# Side-chain edits to a minibinder against a rosid ADP-ribosylation factor

The binder covered a surface of a rosid ADP-ribosylation factor where strands, loops and a short helix brought together aromatic and aliphatic side chains, bordered by charged ones.

Target sequence: MLHQCSLMMPTIPVAGAVSRIAKRFFPKNGVRILMVGLDASGKTTILYKLKLGDIVNTIPTIGFNVETIEYKNITFTIWDVGGQDKIRPLWRHYFQNTQGIIFVVDSIDRERISEARNELHRILSESELSNATLLVFANKQDLPHAMSSSEVADKLALHLLGNRFWYIQSTSATTGQGLYEGLDWLSDNIVNNKA

Starting sequence of the 93-residue helical minibinder: MEEFRREVDRLVAKYKRIKDPEQQALIIFMGLLAKVKTKEQEDVVVRKLDEYFKSLPRERQLEIKRKILPDLDELDVSDSFKEQVRKILEQVQ

In silico complex, binder last:
């Protein structure tokens, strides 16, 4: 009778950090978190590691690439920042009441890191996001020759963000490494930013 | 064209599962505005937006009008499409 033992994989450990974020705002209004980054940065894999991947994630075949996932009092809104420019003037409506931003970066893609920097700073210039806490996932650290988190921070120009709370966490979404630590930091800092 | 209409219907049904009514309406409107590539697709989307808008309570109609109408002219879509969407939003005062 080995079928249950060999299939009893550990639950994804990050669920505890997500629950702590939810508890910090209970019974208040919900928490809105944006997860953004260039295409192919690993956002979908992170969603699966959060145990949110069994919510129907159809690969969009036509048009709009925004997913909204609700977990307890948390709303995650996820999209690729390099797409859907036709309606970009309306994007600010996604940003309202956002307390946290998770920006996912492909740490092996030196050719697109400048594009990721430009898109990050464009989004952070939105007034609706002026008080949001920034967590950067330097993702794909399991691959050879990945940029260190320090190198990613330099290339994203994170030190130019002034008074914004930010943190960069090395992650491997495929193994789950770093995800709990990053979300744990976010849970501690997202509550303290509300005025 | 019937295939596009069915895909629009499927996406609206997917987004209607969103529990927050303000977020639901916003995502449906923005999502349908973003899907248009051809004149024939404009007509399908305009019809669906009009149907959905009319199904909303007046408070939500006013909210969507307030969010979309000010930036409508800045969208990278055809002028004909913008005018049709404007007419939908202006059905409420």
């Amino acid at each position: 009778m080995l079928h249950q033992c060999s299939l009893m994989m550990p639950t994804i450990p990050v669920a505890g950090a997500v629950s702590r974020i939810a508890k910090r705002f209970f019974p208040k209004n919900g928490v809105r978190i944006l997860m953004v980054g260039l295409d192919a940065s690993g956002k979908t894999t992170i969603l699966y590691k959060l145990k949110l991947g069994d919510i129907v994630n159809t690969i969009p075949t036509i048009g709009f690439n925004v997913e909204t996932i609700e977990y307890k009092n948390i709303t995650f809104t996820i999209w690729d920042v390099g797409g859907q420019d036709k309606i970009r003037p309306l994007w600010r409506h996604y940003f309202q009441n956002t307390q946290g931003i998770i920006f996912v970066v492909d740490s092996i893609d030196r050719e697109r890191i400048s594009e990721a920097r430009n898109e990050l700073h464009r989004i952070l210039s939105e007034s609706e996001l002026s008080n949001a806490t920034l967590l950067v996932f330097a993702n794909k650290q399991d691959l050879p020759h990945a940029m260190s988190s320090s190198e990613v921070a330099d290339k994203l120009a994170l030190h130019l963000l002034g008074n914004r709370f930010w943190y960069i966490q090395s992650t491997s979404a495929t193994t789950g490494q770093g995800l709990y630590e990053g979300l744990d930091w976010l849970s501690d800092n997202i509550v303290n930013n509300k005025a | 064209m019937e295939e596009f209409r069915r895909e629009v219907d499927r996406l609206v049904a997917k987004y209607k599962r969103i529990k927050d009514p303000e977020q639901q309406a916003l995502i449906i409107f923005m999502g349908l505005l973003a899907k248009v590539k051809t004149k024939e697709q404009e007509d399908v989307v305009v019809r669906k937006l009009d149907e959905y808008f009319k199904s909303l309570p007046r408070e939500r109609q006013l909210e969507i009008k307030r969010k979309i109408l000010p930036d409508l002219d800045e969208l990278d879509v055809s002028d004909s499409f913008k005018e049709q969407v404007r007419k939908i939003l202006e059905q409420v005062q």

Target Phe64, Val66, Ile87, Leu90 and Tyr94 formed the hydrophobic centre, with target Arg32, Glu67, Lys86 and Arg92 around it. All structures and outcomes here were computed, with prediction taking the place of experiment. Each mutant was made from the running best binder, initially the starting design, and compared with it.

1. Glycine 31 to glutamine was combined with leucine 75 to methionine. In the binder, Gly31 of helix 2 had grazed target Phe64, and loop residue Leu75 had rested against target Ile87, Pro89 and Leu90. The mutant was predicted to bind far worse and was discarded. Gln31 hydrogen-bonded to the backbone of target Val66, while Met75 lost target Pro89. Crowding at position 31 or a poorer fit at 75 could have been responsible.

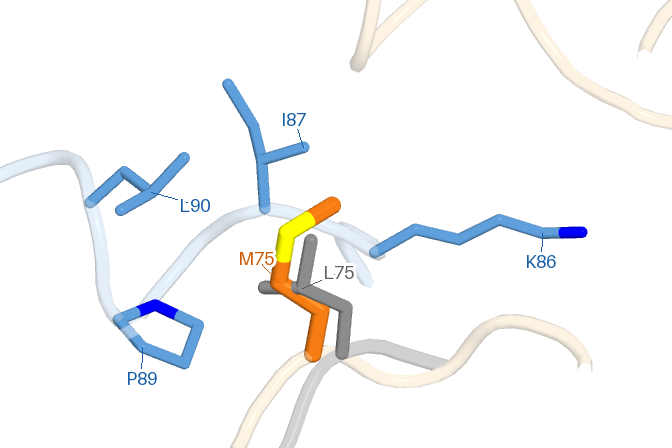
Leucine 75 to methionine beside target Ile87, Pro89 and Leu90, with the old side chain gray, the new one orange and target residues blue. In every panel, a dashed line is a polar contact in that particular model; some don't hold up in repeat predictions, and the text doesn't count them.

2. Three loop edits came together: lysine 37 to glutamate, threonine 38 to glutamate and valine 77 to leucine. Lys37 had brushed target Lys86, and the others had no stable contact. Predicted binding was better, and this became the running best. Glu37 formed a salt bridge with target Lys86, while Leu77 packed against it. Lysine offers both a positive tip and a hydrocarbon stem, so either contact may have helped.

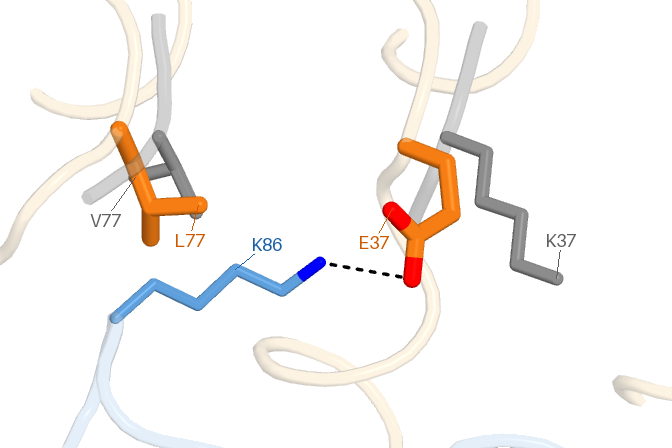
Valine 77 to leucine and lysine 37 to glutamate around target Lys86.

3. Leucine 11 to isoleucine, in helix 1, accompanied leucine 26 to phenylalanine and isoleucine 27 to valine, in helix 2. Leu11 had touched target Thr61, Leu26 target His93, and Ile27 target Phe64 and Tyr94. The mutant was predicted to bind worse and was dropped. Phe26 additionally reached target Leu90 and Tyr94, but Ile11 lost its contact and Val27 lost target Phe64, possibly outweighing the ring's gains.

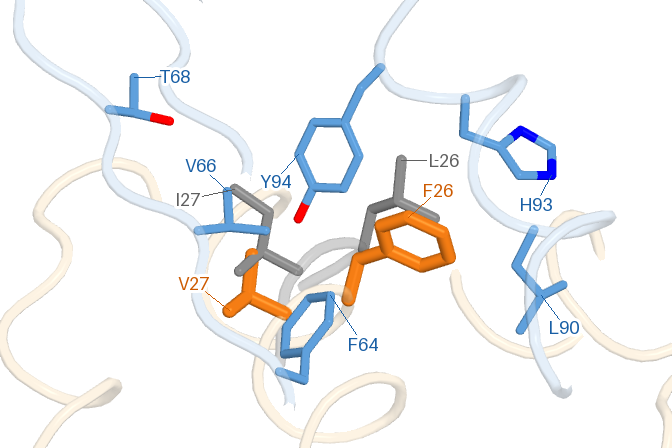
Leucine 26 to phenylalanine and isoleucine 27 to valine near target Phe64, Leu90, His93 and Tyr94.

4. Helix 2 received glutamine 23 to glutamate and isoleucine 27 to alanine. Gln23 had only skimmed target Arg32 and Tyr94, whereas Ile27 lay against target Phe64 and Tyr94. The pair was predicted to bind better and was carried forward. Glu23 made a salt bridge with target Arg32, binder Tyr15 hydrogen-bonded to target Asn65, and binder Leu26 reached target Tyr94. Charge pairing plausibly helped, and the small alanine may have let its neighbours settle.

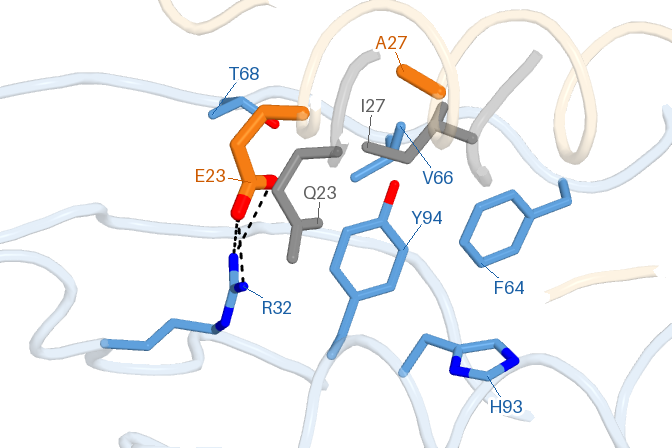
Glutamine 23 to glutamate and isoleucine 27 to alanine with target Arg32, Phe64, Val66 and Tyr94.

5. This mutant carried lysine 19 to asparagine, leucine 33 to methionine and glutamine 84 to arginine. Loop residue Lys19 had lightly touched target Glu70, Leu33 in helix 2 had grazed target Ile87 and Leu90, and binder Gln84 in helix 5 had no lasting contact. Predicted binding was about the same, so the running best stood. The backbone of Asn19 hydrogen-bonded to target Glu70, with no evident net benefit.

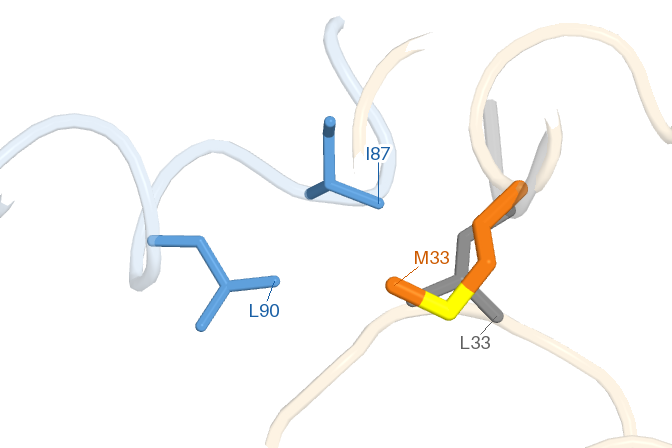
Leucine 33 to methionine beside target Ile87 and Leu90.

6. Isoleucine 68 to valine, in helix 4, came with aspartate 76 to arginine and leucine 77 to phenylalanine. Ile68 had contacted target Leu90, and both loop residues lay against target Lys86, Asp76 also through a backbone hydrogen bond. Binding was predicted to be worse, and the edits were set aside. Those contacts survived and Phe77 added target Ile87, but binder Tyr15 lost its bond to target Asn65. Placing arginine beside the positive target Lys86 may have been unfavorable.

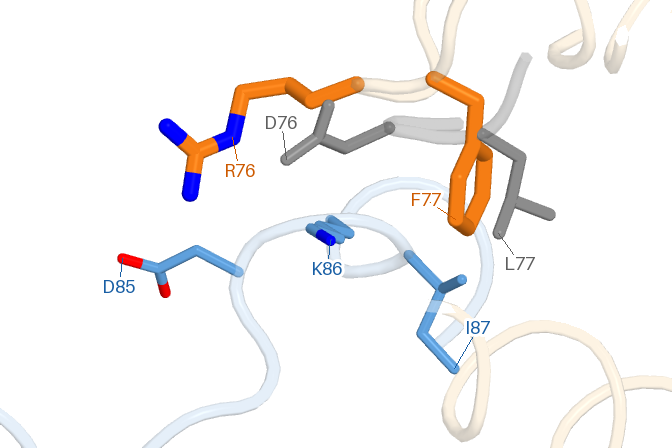
Aspartate 76 to arginine and leucine 77 to phenylalanine near target Asp85, Lys86 and Ile87.

7. Lysine 19 to asparagine was paired with glutamate 74 to alanine, in helix 4. The old residues had made glancing contact with target Glu70 and Pro89, respectively. The mutant was predicted to bind far worse and was not kept. Ala74 packed against target Pro89 and binder Glu37 gained bonds to the target backbone, but binder Glu23 lost its salt bridge and binder Tyr15 its bond to target Asn65. This suggested a costly shift across the interface.

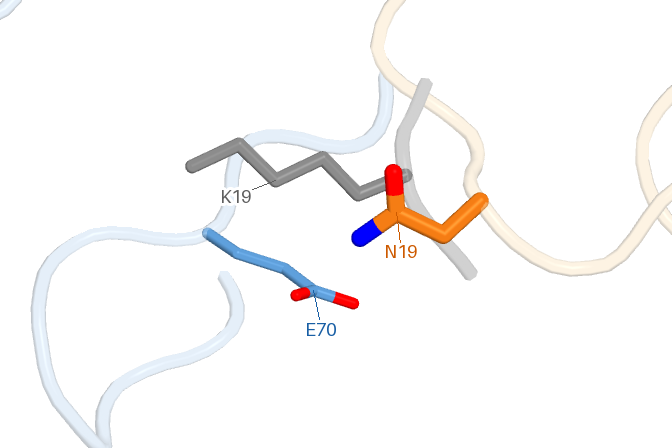
Lysine 19 to asparagine beside target Glu70.

8. The edits were arginine 17 to methionine in helix 1 and, in helix 2, glutamate 23 to methionine, alanine 34 to tyrosine and lysine 35 to threonine. Glu23 had paired with target Arg32, and Ala34 had sat against target Phe64 and Ile87. Arg17 had brushed target Asp54, and Lys35 target Thr61 and Ile62. Worse predicted binding left the running best in place. Tyr34 spread over target Gly63, Gln84, Lys86 and Ile87, but Met23 could not keep the salt bridge, and binder Tyr15 lost its hydrogen bonds. Extra packing apparently did not repay these polar losses.

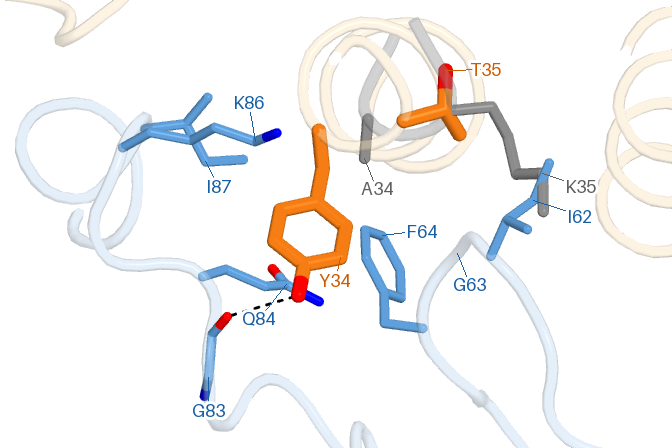
Alanine 34 to tyrosine and lysine 35 to threonine among target Ile62, Gly63, Phe64, Gln84, Lys86 and Ile87.

9. Lysine 19 to asparagine was combined with proline 57 to serine, both in loops. Lys19 had just reached target Glu70, while Pro57 had no steady partner on the target. This mutant was predicted to bind far worse and was discarded. Neither position gained contacts, yet binder Lys14, Tyr15 and Ile18 lost links to target Glu67, Asn65 and Thr68, respectively. Local contacts did not explain this, although removing proline may have loosened the binder.

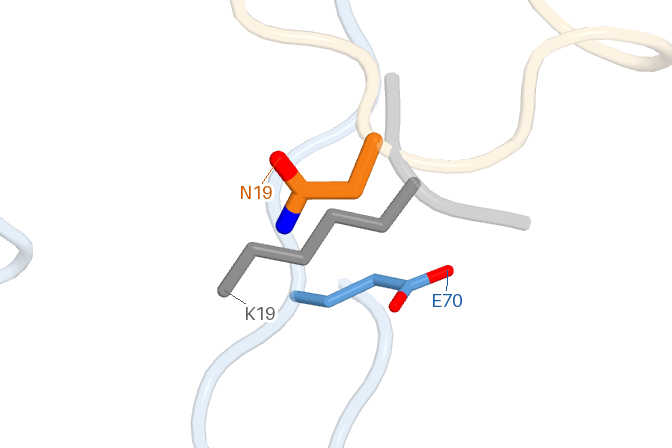
Target Glu70 with the binder's lysine 19 to asparagine edit.

10. Lysine 19 to glycine, alanine 27 to lysine, lysine 35 to arginine and leucine 75 to arginine were made together. Lys19 had skimmed target Glu70, Ala27 target Val66 and Tyr94, and Lys35 target Thr61 and Ile62, while Leu75 nestled among target Ile87, Pro89 and Leu90. Predicted binding was far worse, and none was retained. The binder could not be placed reliably. Charges at positions 27 and 75, both facing hydrophobic surface, were a plausible cause.

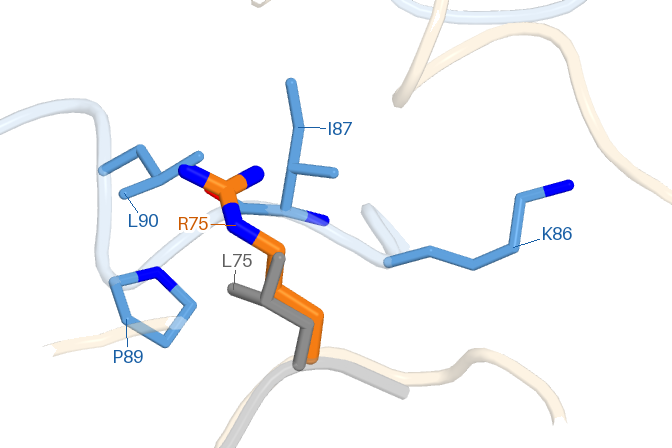
Leucine 75 to arginine near target Ile87, Pro89 and Leu90, with the mutant laid onto the earlier design's pose.

11. Leucine 33 to methionine and lysine 35 to leucine joined two helix 5 edits, phenylalanine 81 to leucine and glutamine 84 to arginine. Leu33 had grazed target Ile87 and Leu90, and Lys35 target Thr61 and Ile62; the others had no stable contact. The mutant was predicted to bind better and became the running best. Met33 now packed against target Ile87, while Leu35 remained peripheral. The edits at 33 and 84 had also appeared in the neutral mutant 5, so methionine alone could not be credited.

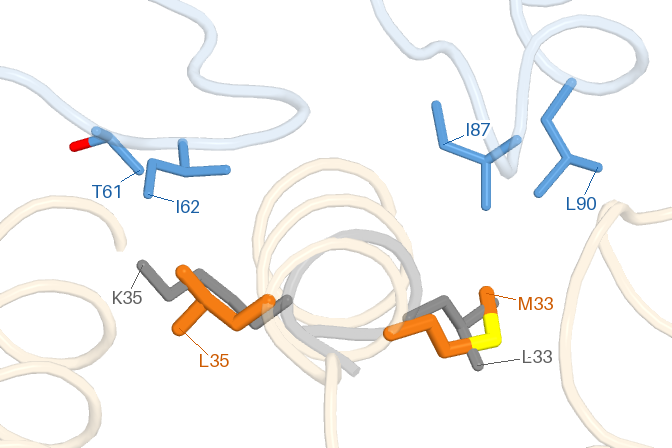
Leucine 33 to methionine and lysine 35 to leucine with target Thr61, Ile62, Ile87 and Leu90.

12. Glutamate 23 to proline accompanied methionine 33 to phenylalanine and lysine 54 to arginine. Glu23 had paired with target Arg32 and Met33 had touched target Ile87, whereas Lys54 in helix 3 made no regular contact. The prediction was for worse binding, and the edits were dropped. Phe33 reached target Leu90 as well, but Pro23 gave up the salt bridge. That loss, perhaps with a disturbance of helix 2, offered a likely explanation.

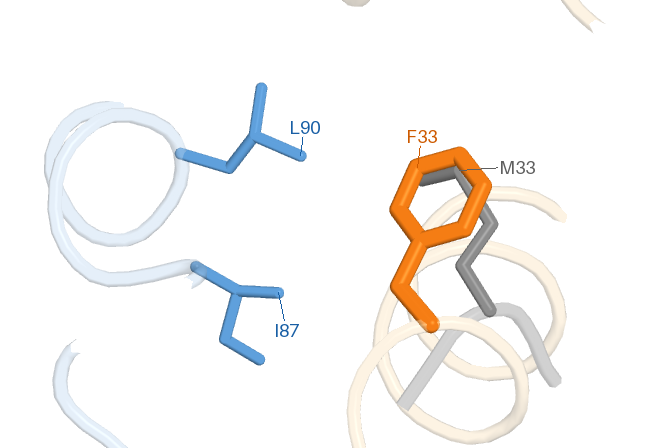
Methionine 33 to phenylalanine beside target Ile87 and Leu90.

13. Alanine 34 to methionine was paired with leucine 35 to tryptophan. Ala34 had contacted target Phe64 and, through its backbone, target Lys86; Leu35 had brushed target Thr61 and Ile62. The mutant was predicted to bind far worse and was not kept. Met34 extended to target Gln84 and Ile87, and Trp35 hydrogen-bonded to the target backbone at Ile62 and Phe64. However, binder Met30 lost target Phe64 and binder Met33 lost target Ile87, suggesting that the bulk displaced helix 2.

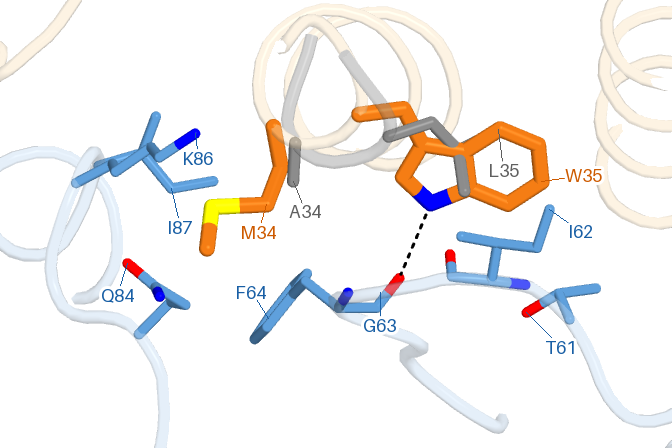
Alanine 34 to methionine and leucine 35 to tryptophan among target Ile62, Phe64, Gln84, Lys86 and Ile87.

14. This mutant combined tyrosine 15 to isoleucine, glutamate 37 to leucine, lysine 67 to tyrosine and aspartate 76 to glutamate. Tyr15 in helix 1 had hydrogen-bonded to target Asn65 and Val66, Lys67 in helix 4 to target His93, and Asp76 to target Lys86. Glu37 by then only grazed target Ile62, Gln84 and Lys86. Binding was predicted to be far worse, and the running best stood. No dependable pose emerged, though isoleucine's inability to replace the tyrosine's hydrogen bonds may have contributed.

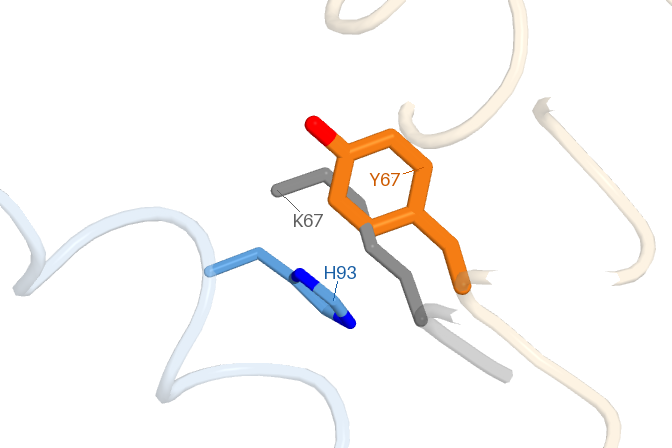
Lysine 67 to tyrosine beside target His93.

15. Alanine 27 to isoleucine came with leucine 49 to phenylalanine and lysine 67 to leucine. Ala27 had lightly touched target Val66 and Tyr94, Lys67 had engaged target His93, and Leu49 in helix 3 had no lasting contact. The mutant was predicted to bind worse and was set aside. Leu67 preserved the old contacts, and Ile27 packed against target Phe64, Val66 and Tyr94. Binder Tyr15, Ile18 and Met30 each lost a contact, consistent with the larger residue acting as a wedge.

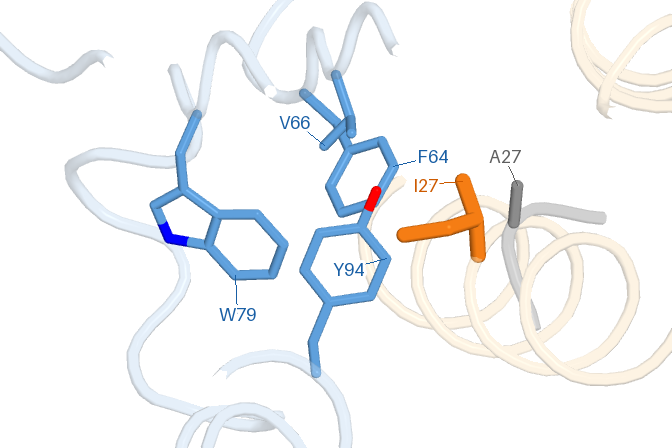
Alanine 27 to isoleucine among target Phe64, Val66, Trp79 and Tyr94.

16. The edits were tyrosine 15 to methionine, alanine 27 to isoleucine, lysine 67 to leucine and leucine 77 to phenylalanine. Tyr15 had bonded to target Asn65 and Val66, Ala27 had skimmed target Val66 and Tyr94, and Lys67 and Leu77 had rested against target His93 and Lys86, respectively. Predicted binding was far worse, and the mutant was discarded. The binder sat differently, with Ile27 against target Ile59 and Leu90, and Leu67 off target His93. Losing the tyrosine's bonds while enlarging position 27 may have undermined the earlier arrangement.

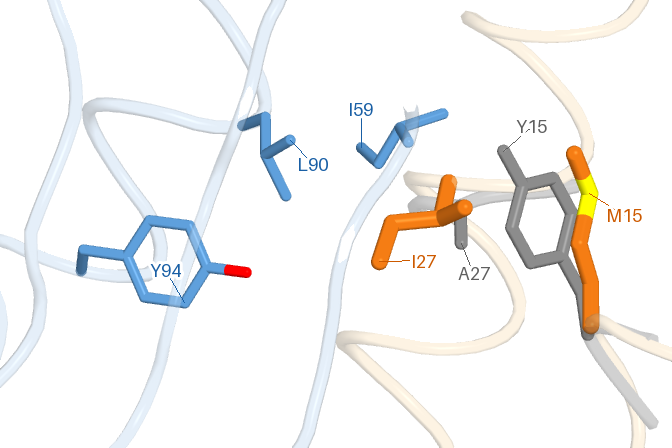
Tyrosine 15 to methionine and alanine 27 to isoleucine near target Ile59, Leu90 and Tyr94, with the old binder laid onto the new pose.

The best design overall was mutant 11, which also carried the edits of mutants 2 and 4. It was predicted to bind far better than the starting design, with a confidently modelled interface.

Final sequence: MEEFRREVDRLVAKYKRIKDPEEQALAIFMGLMALVEEKEQEDVVVRKLDEYFKSLPRERQLEIKRKILPDLDELDLSDSLKERVRKILEQVQ

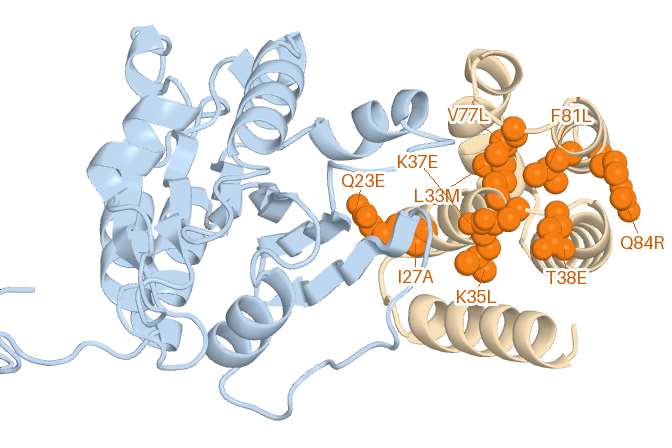
The whole final complex, with the target pale blue, the binder pale orange and side chains that differ from the start as orange spheres.

Although no edit was tested alone, the predictions favored a centre of medium-sized hydrophobic side chains. Binder Leu26, Met30, Met33, Ile68 and Leu75 together covered target Phe64, Ile87, Pro89, Leu90 and Tyr94. Around them, the favored design paired binder Glu23, Lys14 and Asp71 with target Arg32, Glu67 and Arg92, respectively, and kept a hydrogen-bonding tyrosine at position 15 against target Asn65 and Val66. Target Lys86 was held by binder Leu77 and by the binder backbone at 34, 36 and 76.

The predictions also favored alanine at binder positions 27 and 34 and leucine at 75. They went against mutants that enlarged those alanines, put charge against the hydrophobic centre, or removed binder Tyr15 or Glu23. Larger side chains often gained contacts of their own while established ones were lost elsewhere.